# Mutating a nanobody against a PadR family transcriptional regulator

The target was a PadR family transcriptional regulator from Micromonosporaceae.

Target sequence: MARVTSRRALTEHEYLILASMLTEPLHGYGIIQQVRALSDGVISLSPGTLYKALDRMLDDGWIQISSEEIVSGRLRRNYRLTATGKAVFAAEAQRRSTMEKAVRRIARRPALGESL

Starting nanobody, numbered sequentially: QVQLVESGGGPVEAGGSLRLSCAASGRTSHILAIAWFRQAPGKEREFLSVLGWALGVTSIADSVKGRFTMSRDPAKITVYLQMNGLKPEDTAVYYCAAITSRLDVEVTSPSSYDDWGQGTQVTVSS

Backbone model:
Amino acid sequence: MARVTSRRALTEHEYLILASMLTEPLHGYGIIQQVRALSDGVISLSPGTLYKALDRMLDDGWIQISSEEIVSGRLRRNYRLTATGKAVFAAEAQRRSTMEKAVRRIARRPALGESL
Amino acid sequence: QVQLVESGGGPVEAGGSLRLSCAASGRTSHILAIAWFRQAPGKEREFLSVLGWALGVTSIADSVKGRFTMSRDPAKITVYLQMNGLKPEDTAVYYCAAITSRLDVEVTSPSSYDDWGQGTQVTVSS
Repeated sequence: MARVTSRRALTEHEYLILASMLTEPLHGYGIIQQVRALSDGVISLSPGTLYKALDRMLDDGWIQISSEEIVSGRLRRNYRLTATGKAVFAAEAQRRSTMEKAVRRIARRPALGESL
Repeated sequence: QVQLVESGGGPVEAGGSLRLSCAASGRTSHILAIAWFRQAPGKEREFLSVLGWALGVTSIADSVKGRFTMSRDPAKITVYLQMNGLKPEDTAVYYCAAITSRLDVEVTSPSSYDDWGQGTQVTVSS
């Protein structure tokens, strides 16, 4: 009977980071690339900003590490959404959809002071 | 910030074995990797082995492969370096180090590591 609810709106970074992993697990630089793509280049995450967000999301159980490998002296960690993370994303997507519909209704109204 | 404390060093005869321990504390959930390095007098720090913190994958330097193995305890808060067939040239200060602040990273360079232990001396007599 419990449902997942966000106590706050997600930041734009949080929303796009979760969105980036909806279809497949990604490594850190893949998330950066996908966030840039999803935002049409408007939002670029620094590695430091992404790292802090991923740590919080790991602690909150929204994501988990799906694989880890060391090849040619390089370590790579891949992340994926958990069921909780998918639910958090879906709730925020719904909140944004509702808000967008309300904004569109306002934007279609004639402004006061405009005639004919 | 992660605090690292090495232990288990000491004198040992050639051909002997030692098991070093590295106890991690602080923000250990933020660790990407823990590695062992050593530094002989007058030399640079030498990479020995690394363990990926999340899933425990390891890599061992060729110079000690077959003699040294790295592991992590079941609780995943302590890492070990099992050293077998020790030789006088293994005499060094042994360090553990952690990466806590990076994505996809080169793990064999000391410059990649954010937190270091104080080191433990291993002395191998002939």

All structures and effects on binding described here were predicted by computation, not measured.

## Round 1: Ile31Arg, Trp53Arg, Gly56Asp

The nanobody received arginine in place of Ile31 in CDR1, with arginine in place of Trp53 and aspartate in place of Gly56 in CDR2. The predicted effect was negative. Arg31 formed salt bridges with the target's Asp55 and Asp59, Arg53 made a backbone hydrogen bond with target Glu68, and Asp56 found no steady partner. However, binder Leu32 stopped packing against target Leu75 and Arg77. The new charge pairs may not have repaid that loss.

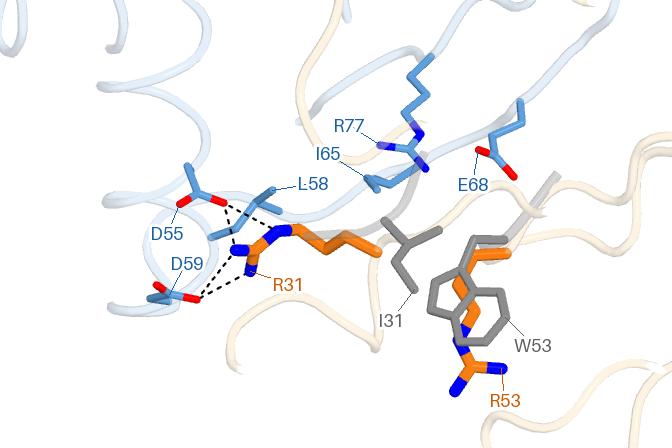
Arg31 and Arg53 near target Asp55, Asp59 and Glu68, with the old binder overlaid on the new pose (old side chains gray, new ones orange, target residues blue). The close-ups each come from a single predicted structure, whose polar contacts are dashed; a bond that most other predictions lack is treated as absent in the text.

## Round 2: Ile31Trp, Gly52His, Trp53Ala

Tryptophan in place of Ile31, histidine in place of Gly52 and alanine in place of Trp53 had a strongly negative predicted effect. No reliable complex emerged, so contacts could not explain it. Gly52, in CDR2, had lain close to target Glu68, Ile70 and Leu75, where a ring might not fit.

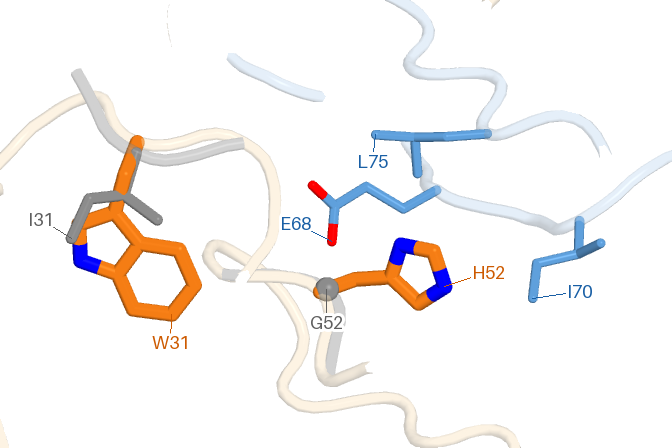
His52 and Trp31, shown with target Glu68, Ile70 and Leu75.

## Round 3: Ile31Leu, Gly52Glu, Leu55Ser

This round put leucine in place of Ile31, glutamate in place of Gly52 and serine in place of Leu55 in CDR2. The predicted effect was sharply negative, and the binding geometry was uncertain. Glu52 would have brought bulk and like charge toward target Glu68, though its role was not isolated.

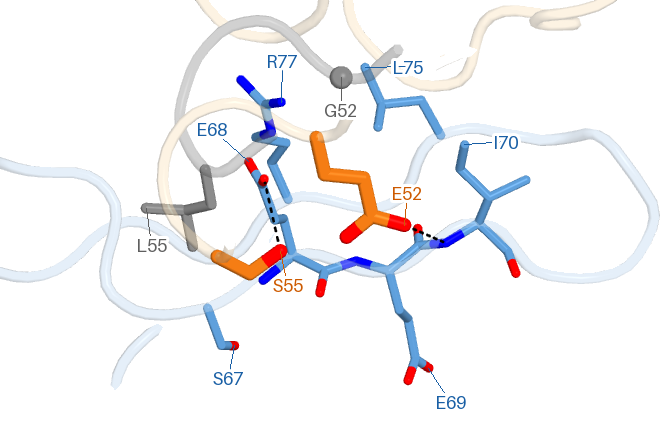
Glu52 and Ser55, shown with target Ser67, Glu68, Ile70 and Leu75.

## Round 4: Leu32Gln, Val57Lys

With glutamine in place of Leu32 in CDR1 and lysine in place of Val57 in CDR2, the predicted effect was strongly negative. Gln32 held on to target Arg77 but lost Leu75. Val57 had rested against target Glu68, Glu69 and Ile70, whereas Lys57 only grazed that strand and formed no salt bridge. Nonpolar packing seemed more useful here than polar groups.

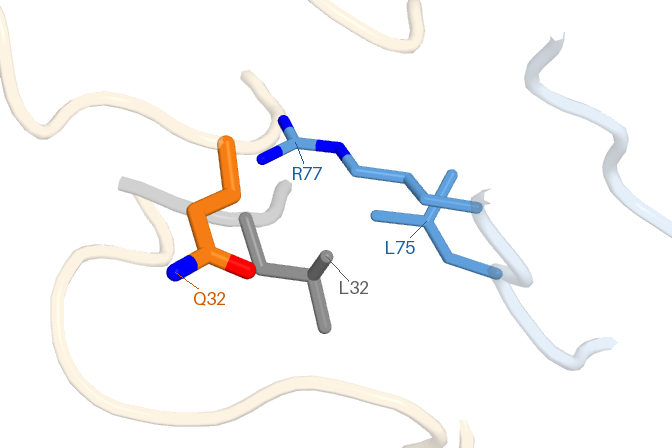
Gln32 with target Leu75 and Arg77.

## Round 5: Gly52Glu, Ser101Gly, Leu103Lys

Glutamate in place of Gly52 was combined with glycine in place of Ser101 and lysine in place of Leu103, both in CDR3. A large negative effect was predicted, with no dependable pose. Ser101 had leaned on target Tyr51, and Leu103 had occupied a pocket formed by target Gly28, Pro47, Leu50 and Tyr51. That largely nonpolar site would probably suit a charge poorly.

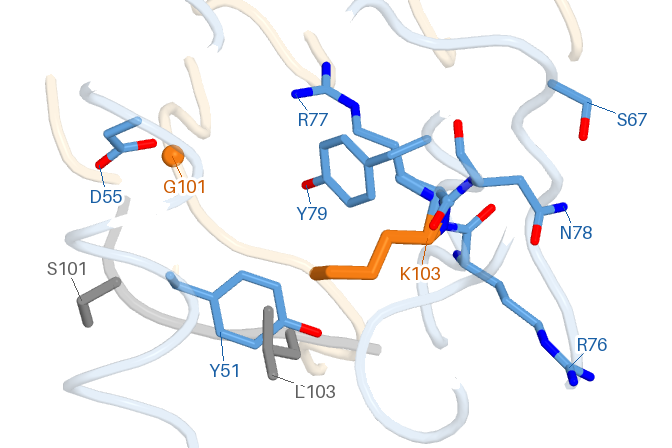
Lys103 and Gly101, shown with target Tyr51, Asp55 and Arg77.

## Round 6: Arg102Gly, Glu106Asp

CDR3 received glycine in place of Arg102 and aspartate in place of Glu106. The predicted effect was positive, and this became the best design so far. Arg102 had lacked a stable partner, and Gly102 merely brushed target Tyr51. Asp106, like the glutamate, made only glancing contact with target Gly73 and Arg74.

Nearby, binder Val107 gained packing against target Leu75, which binder Leu32 gave up. The smaller residues may have let the loop settle differently, but the contacts offered no clear explanation.

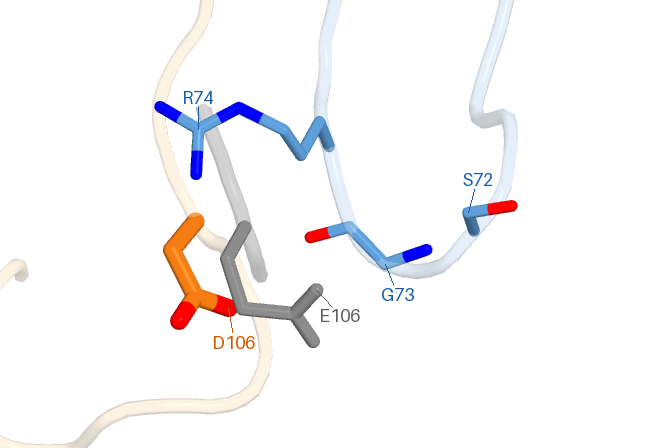
Asp106 with target Ser72, Gly73 and Arg74.

## Round 7: Leu32Phe, Val50Trp, Leu103Pro

For phenylalanine in place of Leu32, tryptophan in place of Val50 in CDR2 and proline in place of Leu103, the predicted effect was strongly negative. Phe32 added contact with target Arg77, and Trp50 packed against target Ile70 and Leu75, but binder Val57 left its strand. Pro103 kept target Tyr51 while losing Gly28, Pro47 and Leu50. The added aromatic surface apparently could not offset these losses.

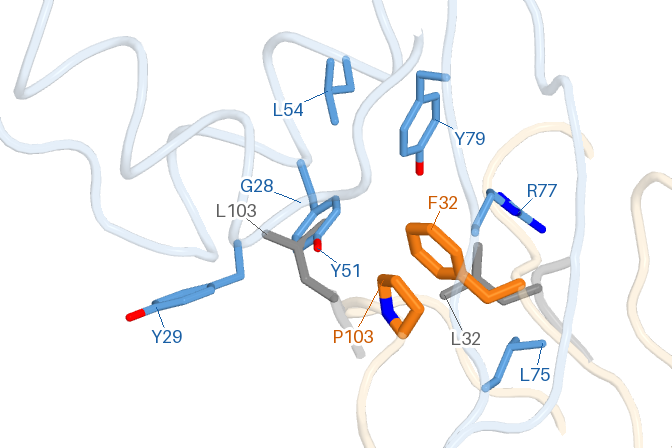
Pro103 and Phe32 with target Gly28, Tyr51, Leu75 and Arg77.

## Round 8: Gly102Met, Leu103Glu, Thr108Tyr

CDR3 took methionine in place of Gly102, glutamate in place of Leu103 and tyrosine in place of Thr108. The predicted effect was markedly negative. Met102 reached target Pro47 and Tyr51, and Tyr108 lay against target Gly73. Glu103 hydrogen-bonded to target Tyr51 and the Gly28 backbone but no longer packed against Pro47 or Leu50, while binder Thr100 and Ser101 lost their hold on Tyr51. Polar bonds seemed a poor substitute for filling the pocket.

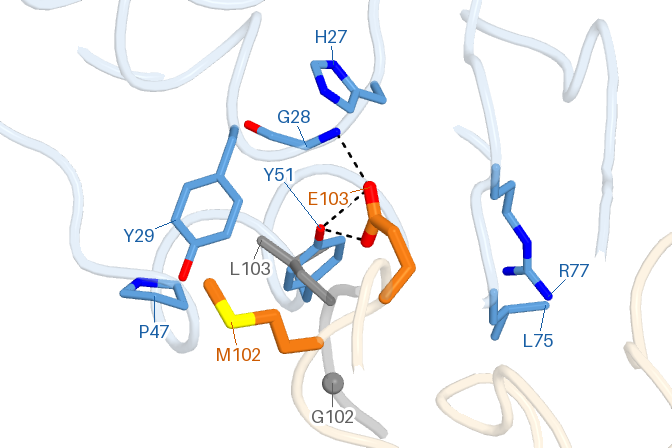
Glu103 and Met102 with target Gly28, Pro47 and Tyr51.

## Round 9: Leu32Ile, Leu55Ser, Leu103Ile

Isoleucine in place of Leu32, serine in place of Leu55 and isoleucine in place of Leu103 had a positive predicted effect. All were carried forward, joining Gly102 and Asp106 in the best design so far.

Ile32 packed against target Arg77, where the leucine had most recently touched Tyr51. Ser55 gave up packing on target Ser67 but added a hydrogen bond to Glu68, whose carboxylate is a natural partner for a hydroxyl. Ile103 filled the same pocket as leucine. Beside it, binder Asp104 gained a hydrogen bond to the target's Tyr29 backbone and lost its salt bridge with Arg76. No mutation could be credited alone.

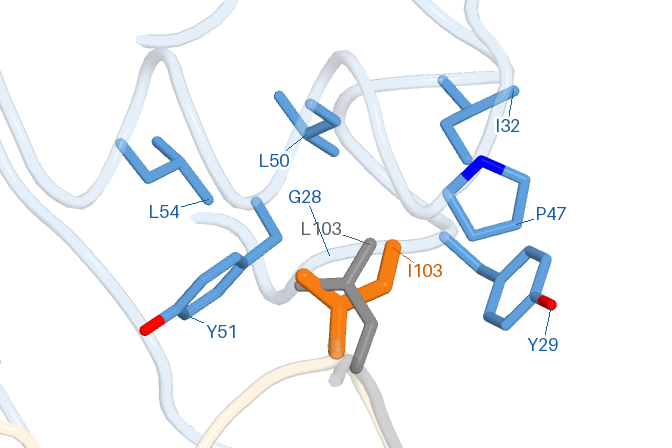
Ile103 with target Gly28, Pro47, Leu50 and Tyr51.

## Round 10: Gly52Val, Gly102Asn, Val107Leu

The mutations were valine in place of Gly52, asparagine in place of Gly102 and leucine in place of Val107. Their predicted effect was strongly negative. Val52 packed against target Ile70 and Leu75, Leu107 extended to target Ile70 and Arg74, and Asn102 had no lasting contact. The binder shifted, separating its His30, Ile32 and Val57 from target Asp55, Arg77 and Glu68, respectively. Extra bulk against the strands may have displaced it.

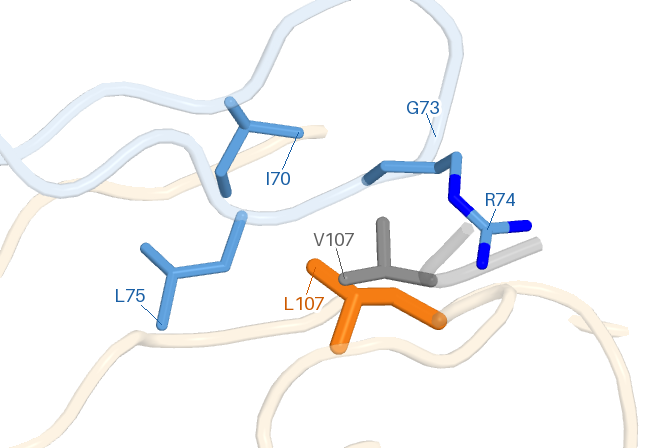
Leu107 with target Ile70, Gly73, Arg74 and Leu75.

## Round 11: Ile32Ala, Gly52Pro

Alanine in place of Ile32 and proline in place of Gly52 gave a large negative predicted effect. Ala32 retained target Arg77 and added Glu68, while Pro52 pressed against target Glu68, Ile70 and Leu75. Binder Ser55 lost its whole grip on Glu68. Filling the space beside position 52 again appeared to cost contacts nearby.

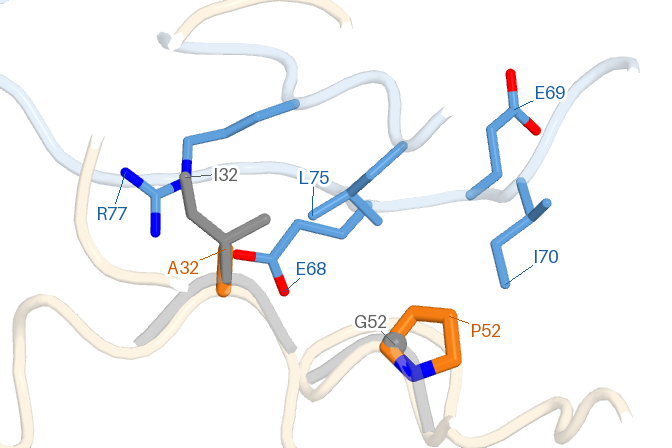
Ala32 and Pro52 with target Glu68, Ile70, Leu75 and Arg77, the old binder overlaid on the new pose.

## Round 12: Ser55Tyr, Ile103Leu

With tyrosine in place of Ser55 and leucine in place of Ile103, the predicted effect was essentially neutral, and the best design so far was retained. Tyr55 spread along the target strand from Ile65 to Glu68, trading serine's extra hydrogen bond to Glu68 for bonds to the Ile65 and Ser66 backbone. Leu103 touched the same pocket residues as isoleucine. Both substitutions seemed tolerated, although opposing effects could have cancelled.

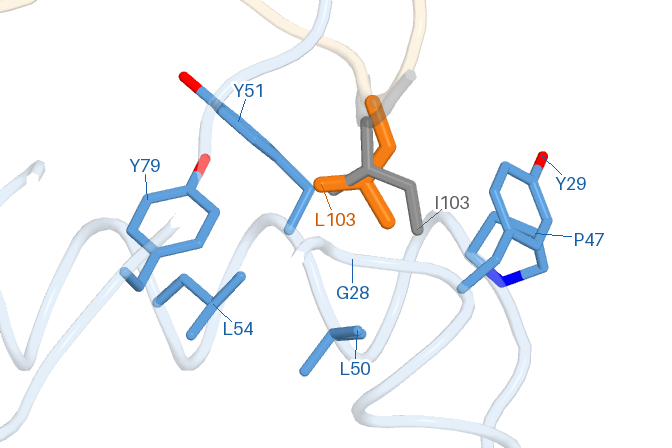
Leu103 with target Gly28, Pro47, Leu50 and Tyr51.

## Round 13: Gly52Gln, Ser59Gln, Ile103Leu

Glutamine in place of Gly52, glutamine in place of Ser59 in CDR2 and leucine in place of Ile103 had a strongly negative predicted effect. No pose was trustworthy. Since leucine had fitted the pocket before, the glutamines were the likelier cause, perhaps by crowding the strand around target Ile70, where Ser59 had rested.

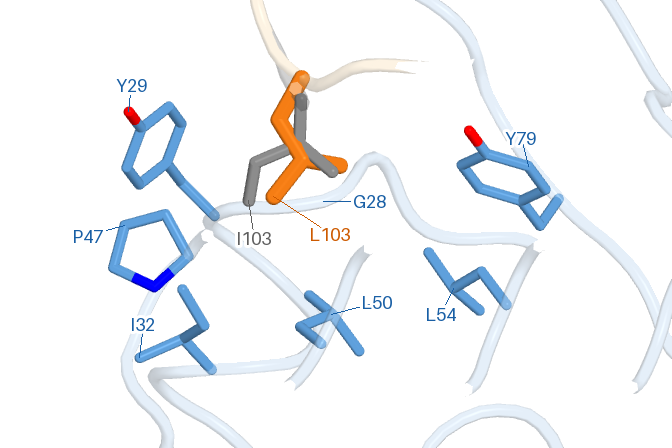
Leu103, shown with target Gly28, Tyr29, Pro47 and Leu50.

## Round 14: His30Tyr, Thr100Tyr, Ile103Phe

This round introduced tyrosine in place of His30 in CDR1, with tyrosine in place of Thr100 and phenylalanine in place of Ile103 in CDR3. The predicted effect was sharply negative. Tyr30 lost the hydrogen bond to target Asp55, while Tyr100 kept the backbone bond with target Tyr51. Phe103 reached further, to target Tyr29 and Tyr79, but binder Asp104 lost its bond to the Tyr29 backbone. That bond had also vanished in neutral round 12, so the contacts left the size of the drop unexplained.

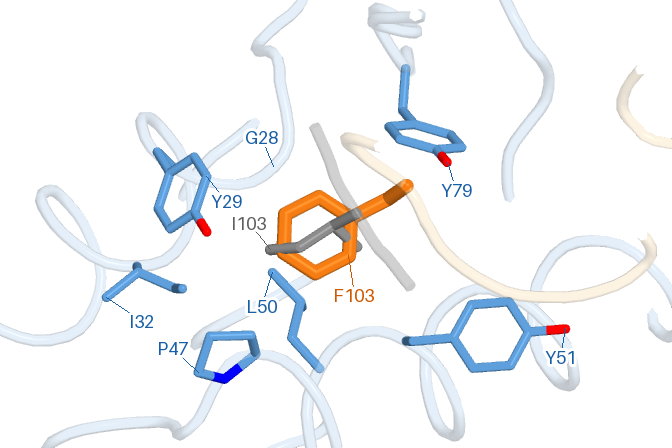
Phe103 with target Tyr29, Pro47, Leu50, Tyr51 and Tyr79.

## Round 15: His30Gln, Gly56Ala

Glutamine in place of His30 and alanine in place of Gly56 had a negligible predicted effect and were not kept. Gln30 dropped the hydrogen bond to target Asp55, and Ala56, like glycine, only skimmed target Glu68. The histidine's bond therefore appeared dispensable.

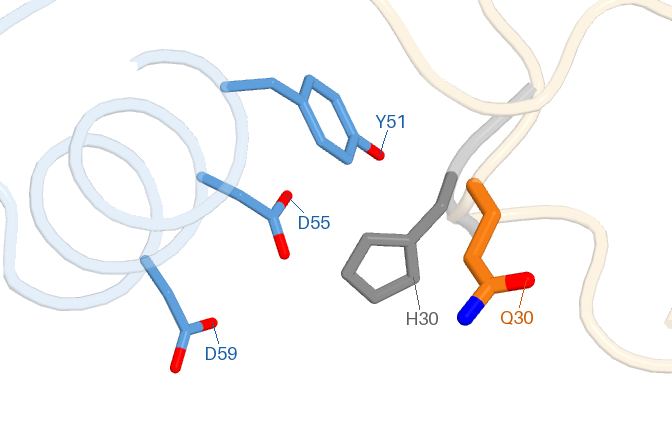
Gln30 with target Tyr51, Asp55 and Asp59.

## Round 16: Ile32Leu, Asp104Phe

The nanobody received leucine in place of Ile32 and phenylalanine in place of Asp104 in CDR3. A strongly negative effect was predicted. Leu32 kept target Arg77 and added Tyr51. Asp104 had hydrogen-bonded to target His27, the Gly28 and Tyr29 backbone, and Arg74, whereas Phe104 only packed against target Tyr29, Ile32 and Pro47. Because earlier leading designs had carried Leu32, losing this polar network was the more plausible cause.

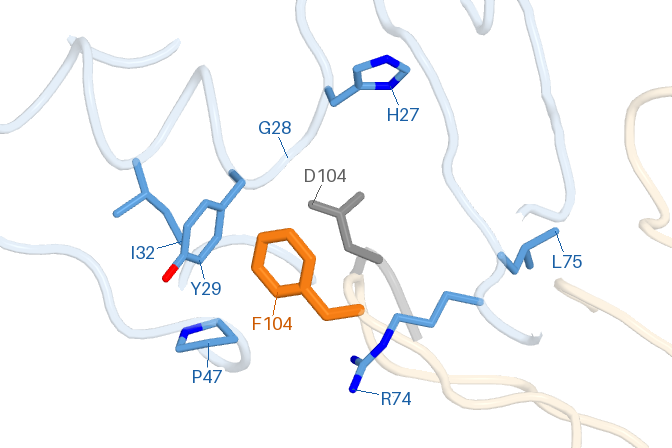
Phe104 with target His27, Gly28, Tyr29, Ile32 and Pro47.

## What this target wants from a binder

The best design overall came from round 9 and differed from the start by Ile32, Ser55, Gly102, Ile103 and Asp106. Its modelled interface was confident, and the cumulative predicted effect was strongly positive.

Final nanobody: QVQLVESGGGPVEAGGSLRLSCAASGRTSHIIAIAWFRQAPGKEREFLSVLGWASGVTSIADSVKGRFTMSRDPAKITVYLQMNGLKPEDTAVYYCAAITSGIDVDVTSPSSYDDWGQGTQVTVSS

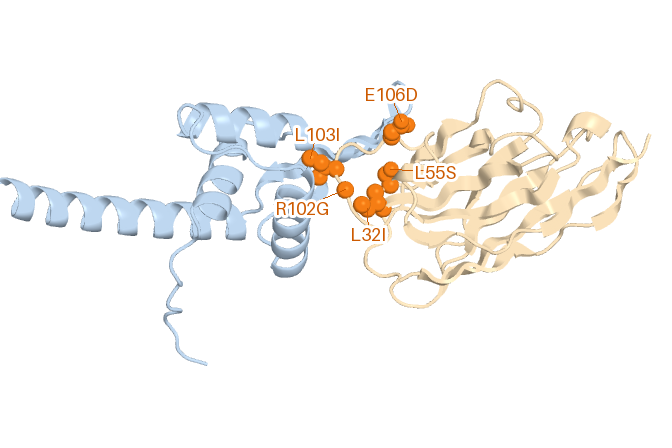
The final complex, with the target pale blue, the binder pale orange and the mutated side chains as orange spheres.

The predictions favored a CDR3 with isoleucine or leucine at 103, filling the pocket of target Gly28, Pro47, Leu50 and Tyr51, and aspartate at 104, bonding to target His27 through Tyr29. Binder Thr100 and Ser101 held target Tyr51, while Val105 and Val107 paired backbone to backbone with target Leu75 and Gly73. Glycine at 102 and aspartate at 106 were favored as a pair.

Elsewhere, the predictions favored isoleucine or leucine at binder position 32 near target Arg77, serine or tyrosine at 55 beside target Glu68, and compact Val57 and Ser59 against target Ile70.

They argued against replacing binder Gly52, placing a charge, proline or aromatic ring at 103, and exchanging Asp104 for a hydrophobic residue. These warnings were inferred from combined mutations, in which new contacts often came at the expense of an existing fit.